# A nanobody against Holliday junction resolvase

The target is Holliday junction resolvase: MKTKYKGYRVERKIKQNLEREGWIVVRAGGSFGKADLVCIKKGVCVFFQVKSTRKDKIYYKGYMGKMLEGFPFYVVVDFGYGDIEVFEPANVLEKGKGENFEEFIRKFC

The starting nanobody, numbered sequentially along its chain: QVQLQESGGGLVQAGGSLRLSCAASGNTFNIVYMGWYRQAPGKEREFVAAIMILDITGYADSVKGRFTISRDNAKNTVYLQMNSLKPEDTAVYYCASEFGKYWGQGTQVTVSS

This is the structural model for those sequences.
């Protein structure tokens, strides 16, 4: 379960950052399997799949749609050392090529 | 555990209207998502409409402008108002909660020409 606890820590960090910016954040558990978080602010709902890596890229094999259940879907990658980036789904998600997470979540304010 | 029960299905003429209901019972305290899906014979189940907390809604392109999802928070019940029905809307309609963790039994909607 140590790997599970590490995943929860990254997910919790992302949830806390969103909540600090006024989002309601709920785990998207159950049979969806496609997203980790549902993030809700007045007039906006987005889904996030959360990933973390010590490497410069992730070969992403999850849900590839830009929309999930009628709402936008993104992949959030924590590359470590404060570098959290937002991507549209793609086969390869490279460090430095995403959008800065804090800027991303603030633009929906 | 959450139990879902759909109602309101039936036979309706093309151009007509029908309202589906989905009542949730059991441990409903933290339900964030309620959605409608449908499955026609020989096809895969497809998303129709969803409602989140704060009444944020989403719709499949094929039903936008014709279907409206709503919720009665006091009754833990979600409604799907289906207007301007087409034969292509014929399907078994399923209610789901918690992003597909819980499903109802389905209710048949048949739209005749």
């Amino acid at each position: 379960m140590k790997t599970k606890y590490k995943g929860y820590r990254v997910e919790r960090k992302i949830k806390q950052n969103l909540e600090r910016e006024g989002w309601i954040v709920v785990r998207a558990g159950g049979s969806f399997g496609k997203a980790d978080l549902v993030c809700i602010k007045k007039g906006v709902c987005v889904f996030f799949q959360v990933k973390s890596t010590r490497k410069d890229k992730i070969y992403y094999k999850g849900y590839m749609g830009k929309m999930l259940e009628g709402f936008p879907f993104y992949v959030v990658v924590d590359f470590g050392y404060g570098d959290i980036e937002v991507f549209e789904p793609a086969n390869v998600l490279e460090k430095g090529k995403g959008e800065n997470f804090e800027e991303f979540i603030r633009k929906f304010c | 555990q959450v139990q879902l029960q759909e109602s309101g299905g039936g036979l309706v003429q093309a151009g007509g209207s029908l309202r589906l209901s989905c009542a949730a019972s059991g441990n409903t305290f933290n339900i964030v998502y309620m959605g409608w899906y449908r499955q026609a014979p020989g096809k895969e189940r497809e998303f129709v409409a969803a409602i989140m907390i704060l009444d944020i809604t989403g719709y499949a392109d094929s039903v936008k402008g014709r279907f409206t999802i709503s919720r009665d928070n006091a009754k833990n019940t979600v409604y799907l108002q289906m207007n301007s029905l087409k034969p292509e809307d014929t399907a078994v309609y399923y209610c789901a909660s918690e992003f597909g963790k819980y499903w109802g039994q389905g209710t048949q909607v048949t739209v005749s020409s």

All structures and binding effects here are computed predictions, not measurements.

## The CDR loops against the target's strands and helix

The first mutant changes the nanobody's tyrosine 33 to valine and isoleucine 53 to glutamate, and is predicted to perform far worse than the starting design, our initial reference. Tyr33 in CDR1 lies against the target's Phe32 and hydrogen-bonds to its Glu69, while Ile53 in CDR2 rests on target Ile24 and Ile40. The mutant cannot be placed reliably. Losing the ring or putting a charge on a hydrophobic patch could each be responsible.

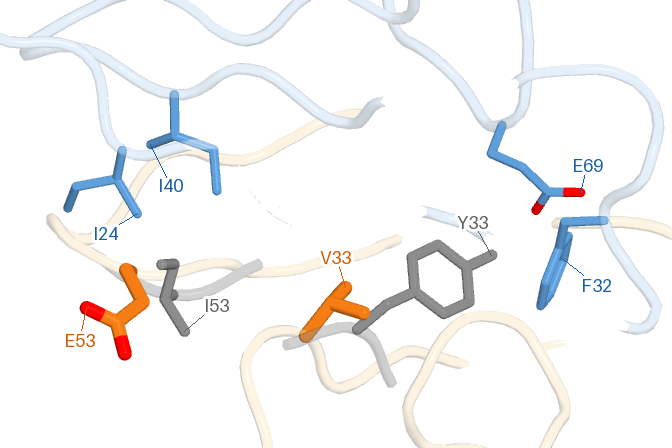
Isoleucine 53 to glutamate and tyrosine 33 to valine, with old side chains gray, new ones orange and target Ile24, Phe32, Ile40 and Glu69 blue. Each close-up shows one of several predicted models, with close polar atoms joined by dashes; the text goes by what most predictions agree on, which may be fewer bonds.

For isoleucine 56 to leucine with lysine 101 to glutamate, predicted binding is steady, and the reference stays. In CDR2, leucine covers the same target residues as isoleucine: Gly43, Val44, Cys45 and Phe71. Lys101 in CDR3 only grazes target Ser31, and glutamate makes no lasting contact, so the charge reversal probably falls outside the working interface.

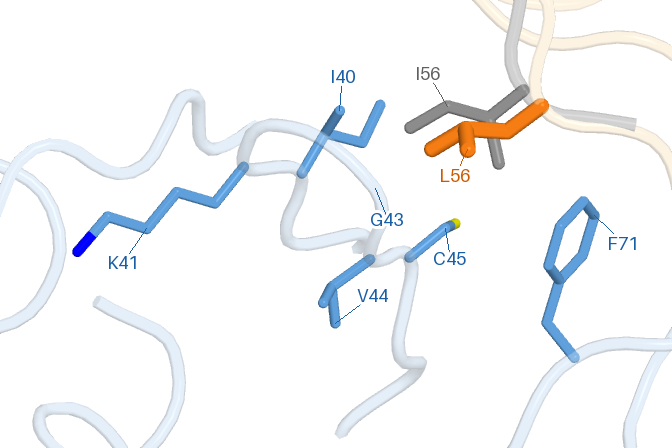
Isoleucine 56 to leucine, near target Gly43, Val44, Cys45 and Phe71.

With alanine 50 to lysine and glycine 100 to threonine, the binder is expected to bind far less tightly. Ala50 in CDR2 sits just within reach of target Glu69 and Phe71, and the backbone of Gly100 in CDR3 hydrogen-bonds to target Ser31. No dependable pose emerges. Lysine may be too long for its space, or branched threonine may strain the loop.

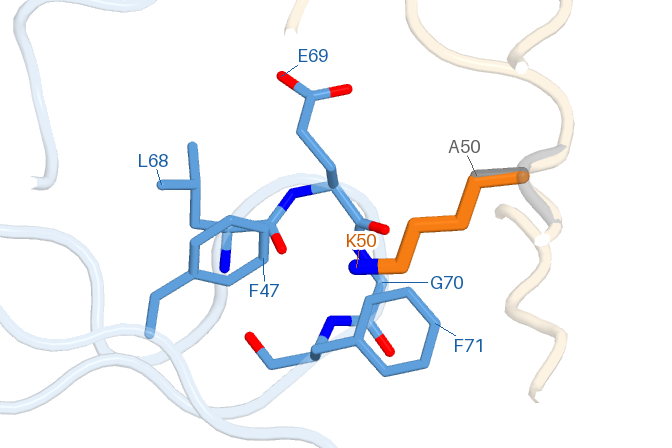
Alanine 50 to lysine, overlaid on the earlier pose, with target Phe47, Glu69, Gly70 and Phe71.

The mutant combining isoleucine 56 to leucine with phenylalanine 99 to lysine is predicted to perform far worse than the reference. Phe99 in CDR3 nestles among the target's Phe32, Val38 and Phe47, and the mutant has no convincing docked position. Since Leu56 was tolerated earlier, suspicion falls on lysine, whose charge would be poorly accommodated among those nonpolar side chains.

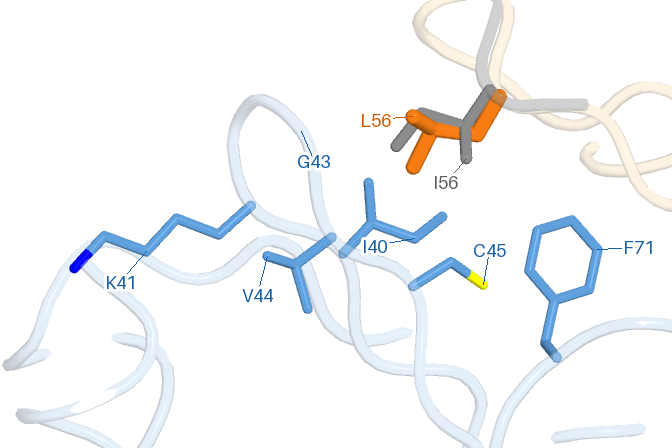
Isoleucine 56 to leucine, beside target Ile40, Val44, Cys45 and Phe71.

## The margins of CDR1 and CDR2

For tyrosine 59 to phenylalanine, computed binding is about the same, leaving the reference in place. This CDR2 tyrosine has no persistent target contact, and phenylalanine merely brushes target Gly70. The binder's Tyr37 also reaches target Phe32, without evident benefit. The hydroxyl at 59 appears dispensable.

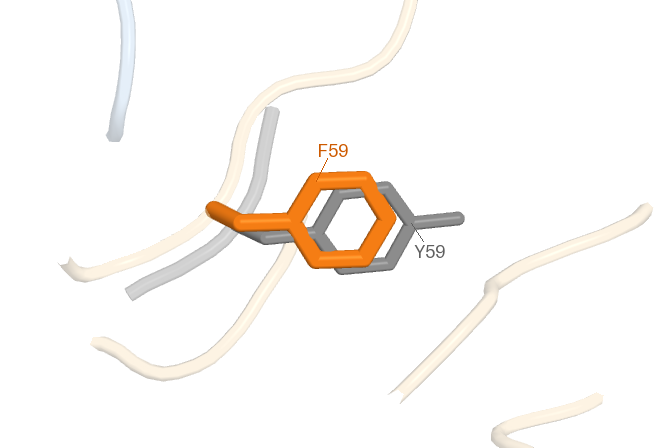
Tyrosine 59 to phenylalanine, with no target residue near enough to draw.

With valine 32 to tyrosine and isoleucine 56 to leucine, the binder is expected to bind less tightly. The nanobody's Val32, in CDR1, normally leans on target Val26, but this mutant's placement is uncertain. Tyrosine is the likelier culprit, given that leucine has been accepted before, and may be too bulky here.

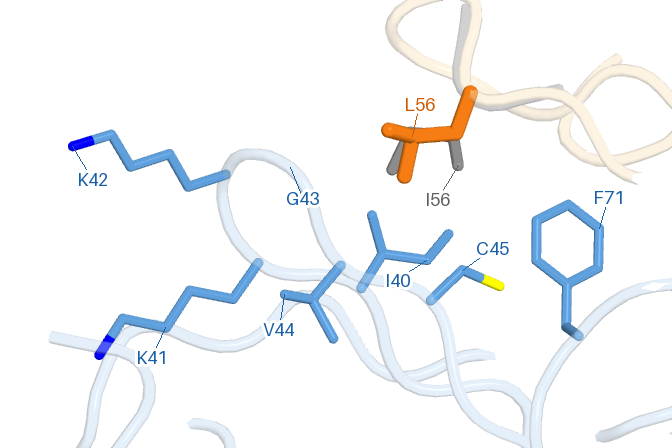
Isoleucine 56 to leucine, alongside target Lys42, Gly43, Val44, Cys45 and Phe71.

Changing valine 32 to glycine and isoleucine 53 to tryptophan gives a mutant predicted to perform on par with the reference, and it is not kept. Glycine gives up target Val26, while tryptophan shifts from target Ile24 to Val26 and keeps Ile40. The binder's Phe47 also leaves target Gly70. The large indole may be covering the surface that valine vacates, so neither substitution is necessarily neutral alone.

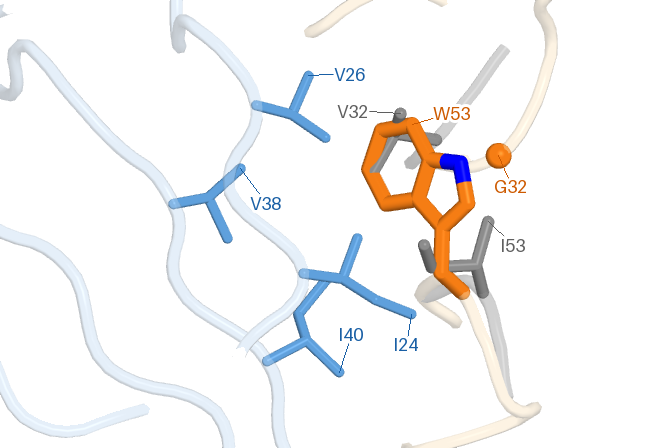
Isoleucine 53 to tryptophan and valine 32 to glycine, with target Ile24, Val26, Val38 and Ile40.

## CDR3 at the helix, CDR2 at the turn

For glycine 100 to lysine, predicted binding is higher, and this mutant becomes the reference. The backbone hydrogen bond to target Ser31 gives way to side-chain contact with target Phe32, in the same helix. Lysine's methylene chain suits an aromatic face and leaves its charge free at the tip. That apparently outweighs two losses: binder Tyr33 no longer bonds to target Glu69, and binder Phe99 parts from target Phe47.

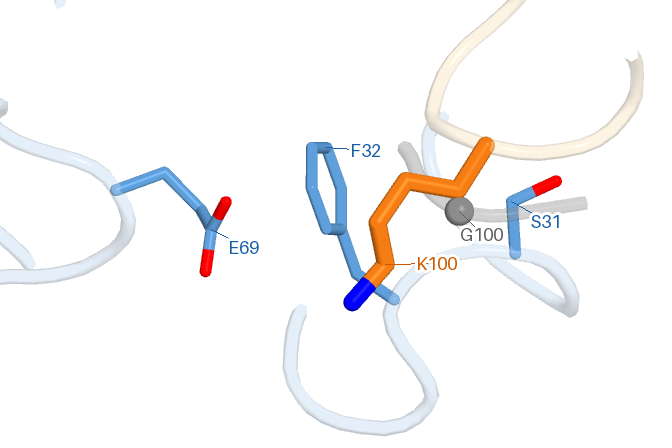
Glycine 100 to lysine, with target Ser31, Phe32 and Glu69.

With isoleucine 56 to valine, the binder is expected to bind more tightly, and valine joins Lys100 in the reference. The shorter side chain keeps target Gly43, Val44 and Cys45 but loses Phe71. Meanwhile binder Met52 picks up target Ile40, and binder Leu54 picks up target Ile24 and Lys41. Removing one carbon seems to let the rest of CDR2 settle closer to the strands.

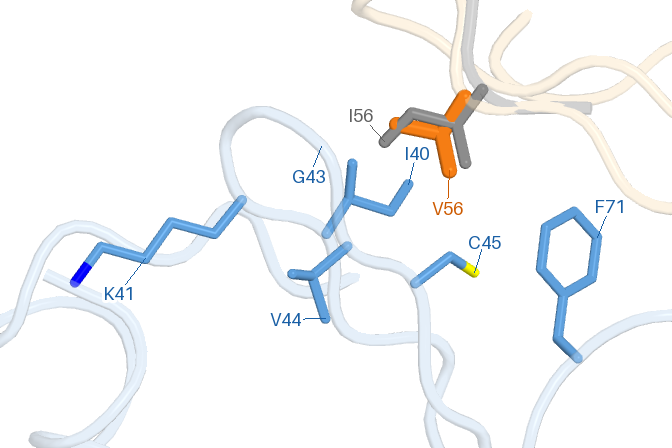
Isoleucine 56 to valine, among target Ile40, Lys41, Gly43, Val44, Cys45 and Phe71.

## CDR2 beside the target's Gly70 loop

The mutant carrying glycine 58 to aspartate and phenylalanine 99 to tyrosine is predicted to perform far worse than the reference. Gly58 in CDR2 skims target Gly70 and Phe71, while Phe99 now touches target Ala28, Phe32 and Val38. No trustworthy complex is obtained. Both substitutions bring polar groups toward largely nonpolar surface, and their effects cannot be separated.

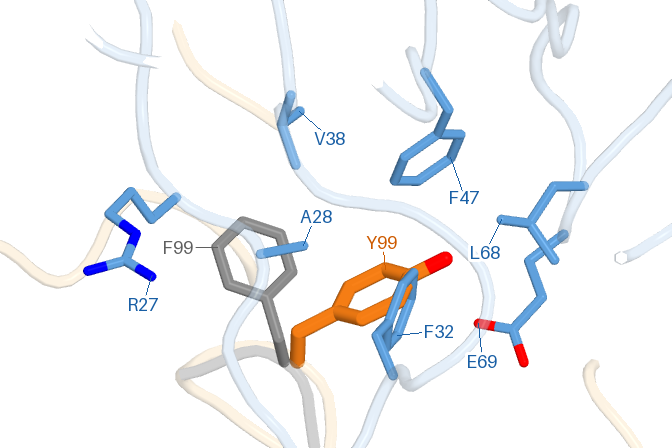
Phenylalanine 99 to tyrosine, superimposed on the earlier pose, with target Ala28, Phe32, Val38 and Phe47.

For glycine 58 to tyrosine alone, predicted binding is far lower. The glancing approach to target Gly70 and Phe71 is replaced by no well-defined pose at all. Glycine may be valuable here because it takes up no room, or because it permits an unusual backbone conformation. This also makes Asp58 a plausible cause of the previous result.

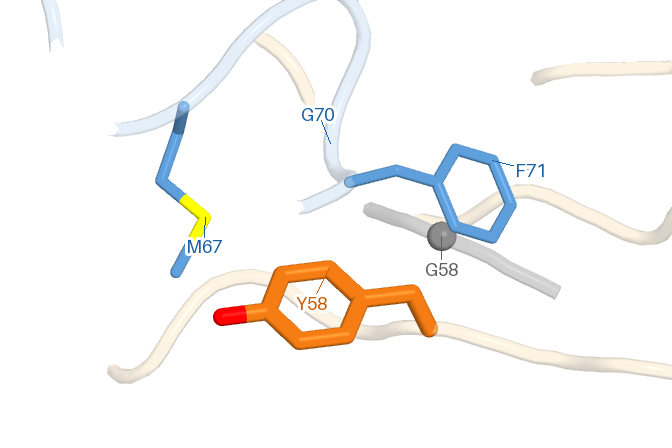
Glycine 58 to tyrosine, next to target Met67, Gly70 and Phe71.

## Around the target's Phe32

With tyrosine 33 to phenylalanine and phenylalanine 99 to tryptophan, the binder is expected to bind more tightly, and both substitutions enter the reference. Phe33 stays against target Phe32, shedding a hydroxyl that had already lost its bond to the target. Trp99 retains target Ala28, Phe32 and Val38, extends to Val26 and Gly29, and makes a backbone hydrogen bond to Ser31. Binder Val56 also reaches target Phe71. The broader indole is an attractive explanation, although the gain belongs to the pair.

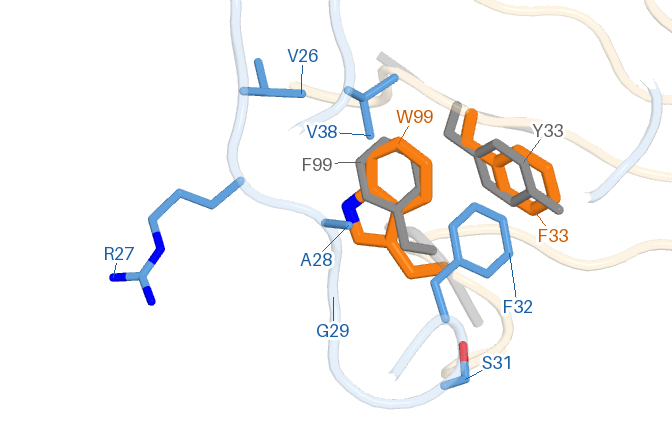
Phenylalanine 99 to tryptophan and tyrosine 33 to phenylalanine, with target Val26, Ala28, Gly29, Ser31, Phe32 and Val38.

The mutant with phenylalanine 33 to tyrosine and lysine 100 to serine is predicted to perform worse than the reference. By now Lys100 lies along target Ser31 and Phe32 and forms a salt bridge with Glu69, whereas serine only grazes Ser31. Tyr33 trades contact with target Phe32 for a hydrogen bond to Glu69, and binder Met52 loses target Ile40. The restored hydrogen bond seemingly cannot make up for the lost packing and charge pair.

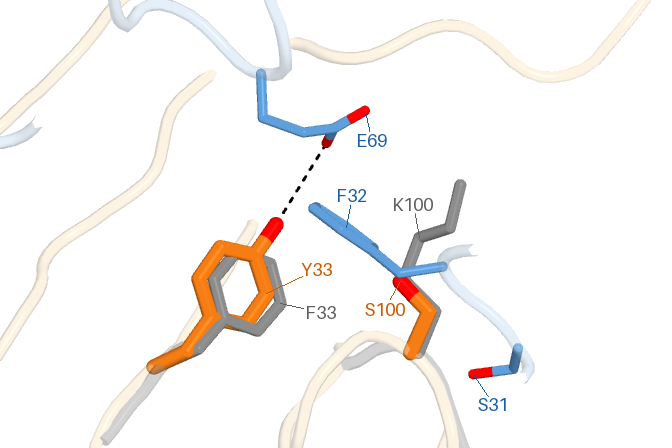
Lysine 100 to serine and phenylalanine 33 to tyrosine, with target Ser31, Phe32 and Glu69.

## Around the target's Phe71

For valine 56 to tryptophan, computed binding is far lower. Tryptophan still meets target Gly43, Val44 and Cys45, though not Phe71. More tellingly, binder Met52 loses target Ile40 and binder Leu54 loses target Ile24 and Lys41, the very contacts that came with valine. Binder Trp99 gains target Phe47, but the bulk at 56 probably props CDR2 away from the surface.

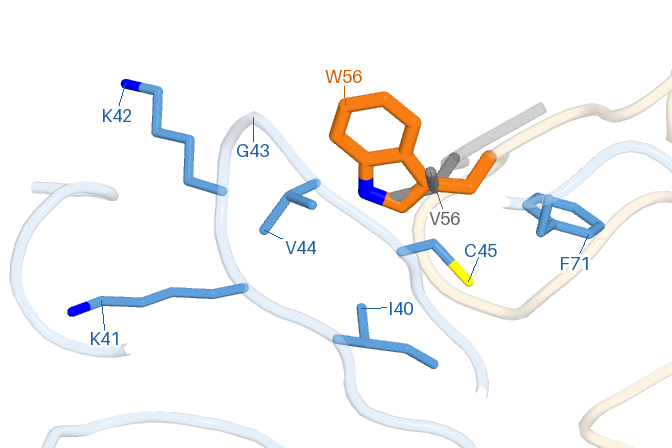
Valine 56 to tryptophan, with target Ile40, Lys41, Gly43, Val44, Cys45 and Phe71.

With glycine 58 to arginine, the binder is expected to bind far less tightly. Where glycine slips past target Gly70 and Phe71, arginine leaves the docking unresolved. Acidic, aromatic and basic residues at 58 have all appeared in much poorer mutants, suggesting a limit of space or backbone geometry more than of charge.

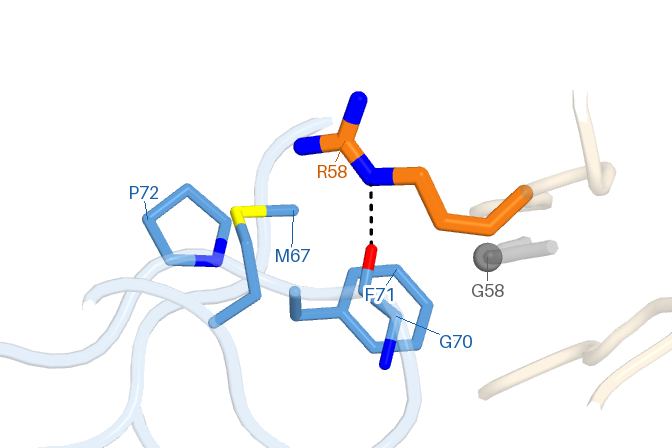
Glycine 58 to arginine, near target Met67, Gly70, Phe71 and Pro72.

Changing phenylalanine 33 to leucine and tyrosine 59 to leucine gives a mutant predicted to perform far worse than the reference. Leu33 abandons target Phe32 and only brushes Phe71, while Leu59 loses tyrosine's faint contact with target Gly70. Binder Tyr37 stops packing against target Glu69, and Trp99 loses target Val26 and Gly29. New contacts from binder Ala50 to target Phe71 and from Trp99 to target Phe47 do not compensate. The ring at 33 may hold its neighbours in place, though Leu59 could contribute to the loss.

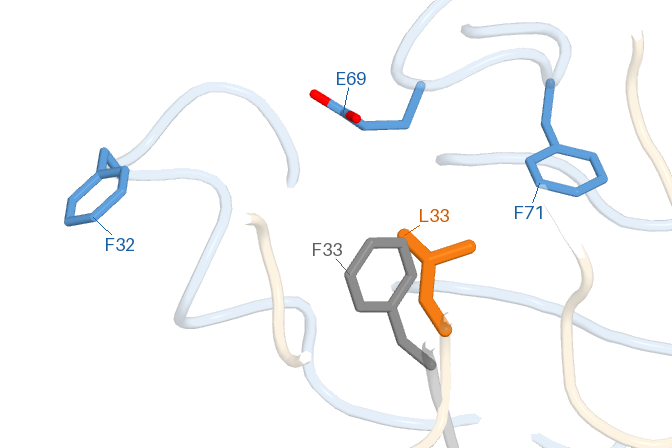
Phenylalanine 33 to leucine, with target Phe32, Glu69 and Phe71.

## The interface as a whole

The best design carries Phe33, Val56, Trp99 and Lys100. It has a confidently modelled interface and is predicted to bind far better than the starting nanobody.

Its sequence is: QVQLQESGGGLVQAGGSLRLSCAASGNTFNIVFMGWYRQAPGKEREFVAAIMILDVTGYADSVKGRFTISRDNAKNTVYLQMNSLKPEDTAVYYCASEWKKYWGQGTQVTVSS

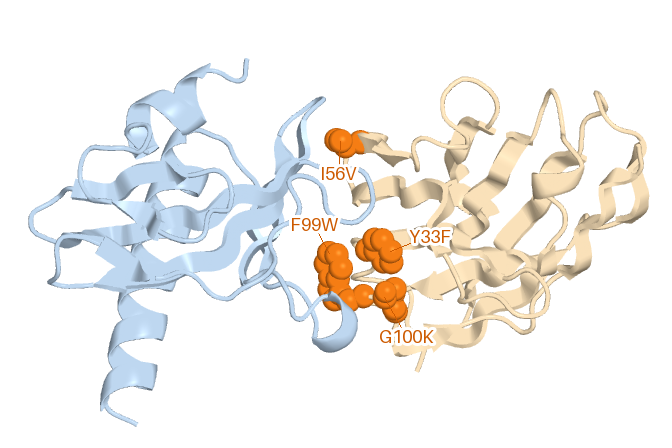
The final complex, with the target pale blue, the binder pale orange and side chains that differ from the start as orange spheres.

The predictions favor a largely hydrophobic binding surface. Around the target's Phe32, they favor an aromatic ring at binder position 33, a large nonpolar aromatic at 99 that also covers target Val26 and Val38, and lysine at 100, long enough to pack and still pair with target Glu69. The binder's framework Tyr37 and Phe47 also meet that glutamate, though neither was varied.

Along the target's strands, the models favor hydrophobic residues at binder positions 52 to 54, covering target Ile24, Ile40, Cys45 and Phe47, and a compact valine at 56. Position 58 is best left as glycine, while lysine 101 to glutamate and tyrosine 59 to phenylalanine appear tolerated. The clearest things to avoid are bulk at 56 and large side chains at 58. On the weaker evidence of paired substitutions, the predictions also disfavor charge at 50, 53 or 99, tyrosine at 32, and loss of the ring at 33.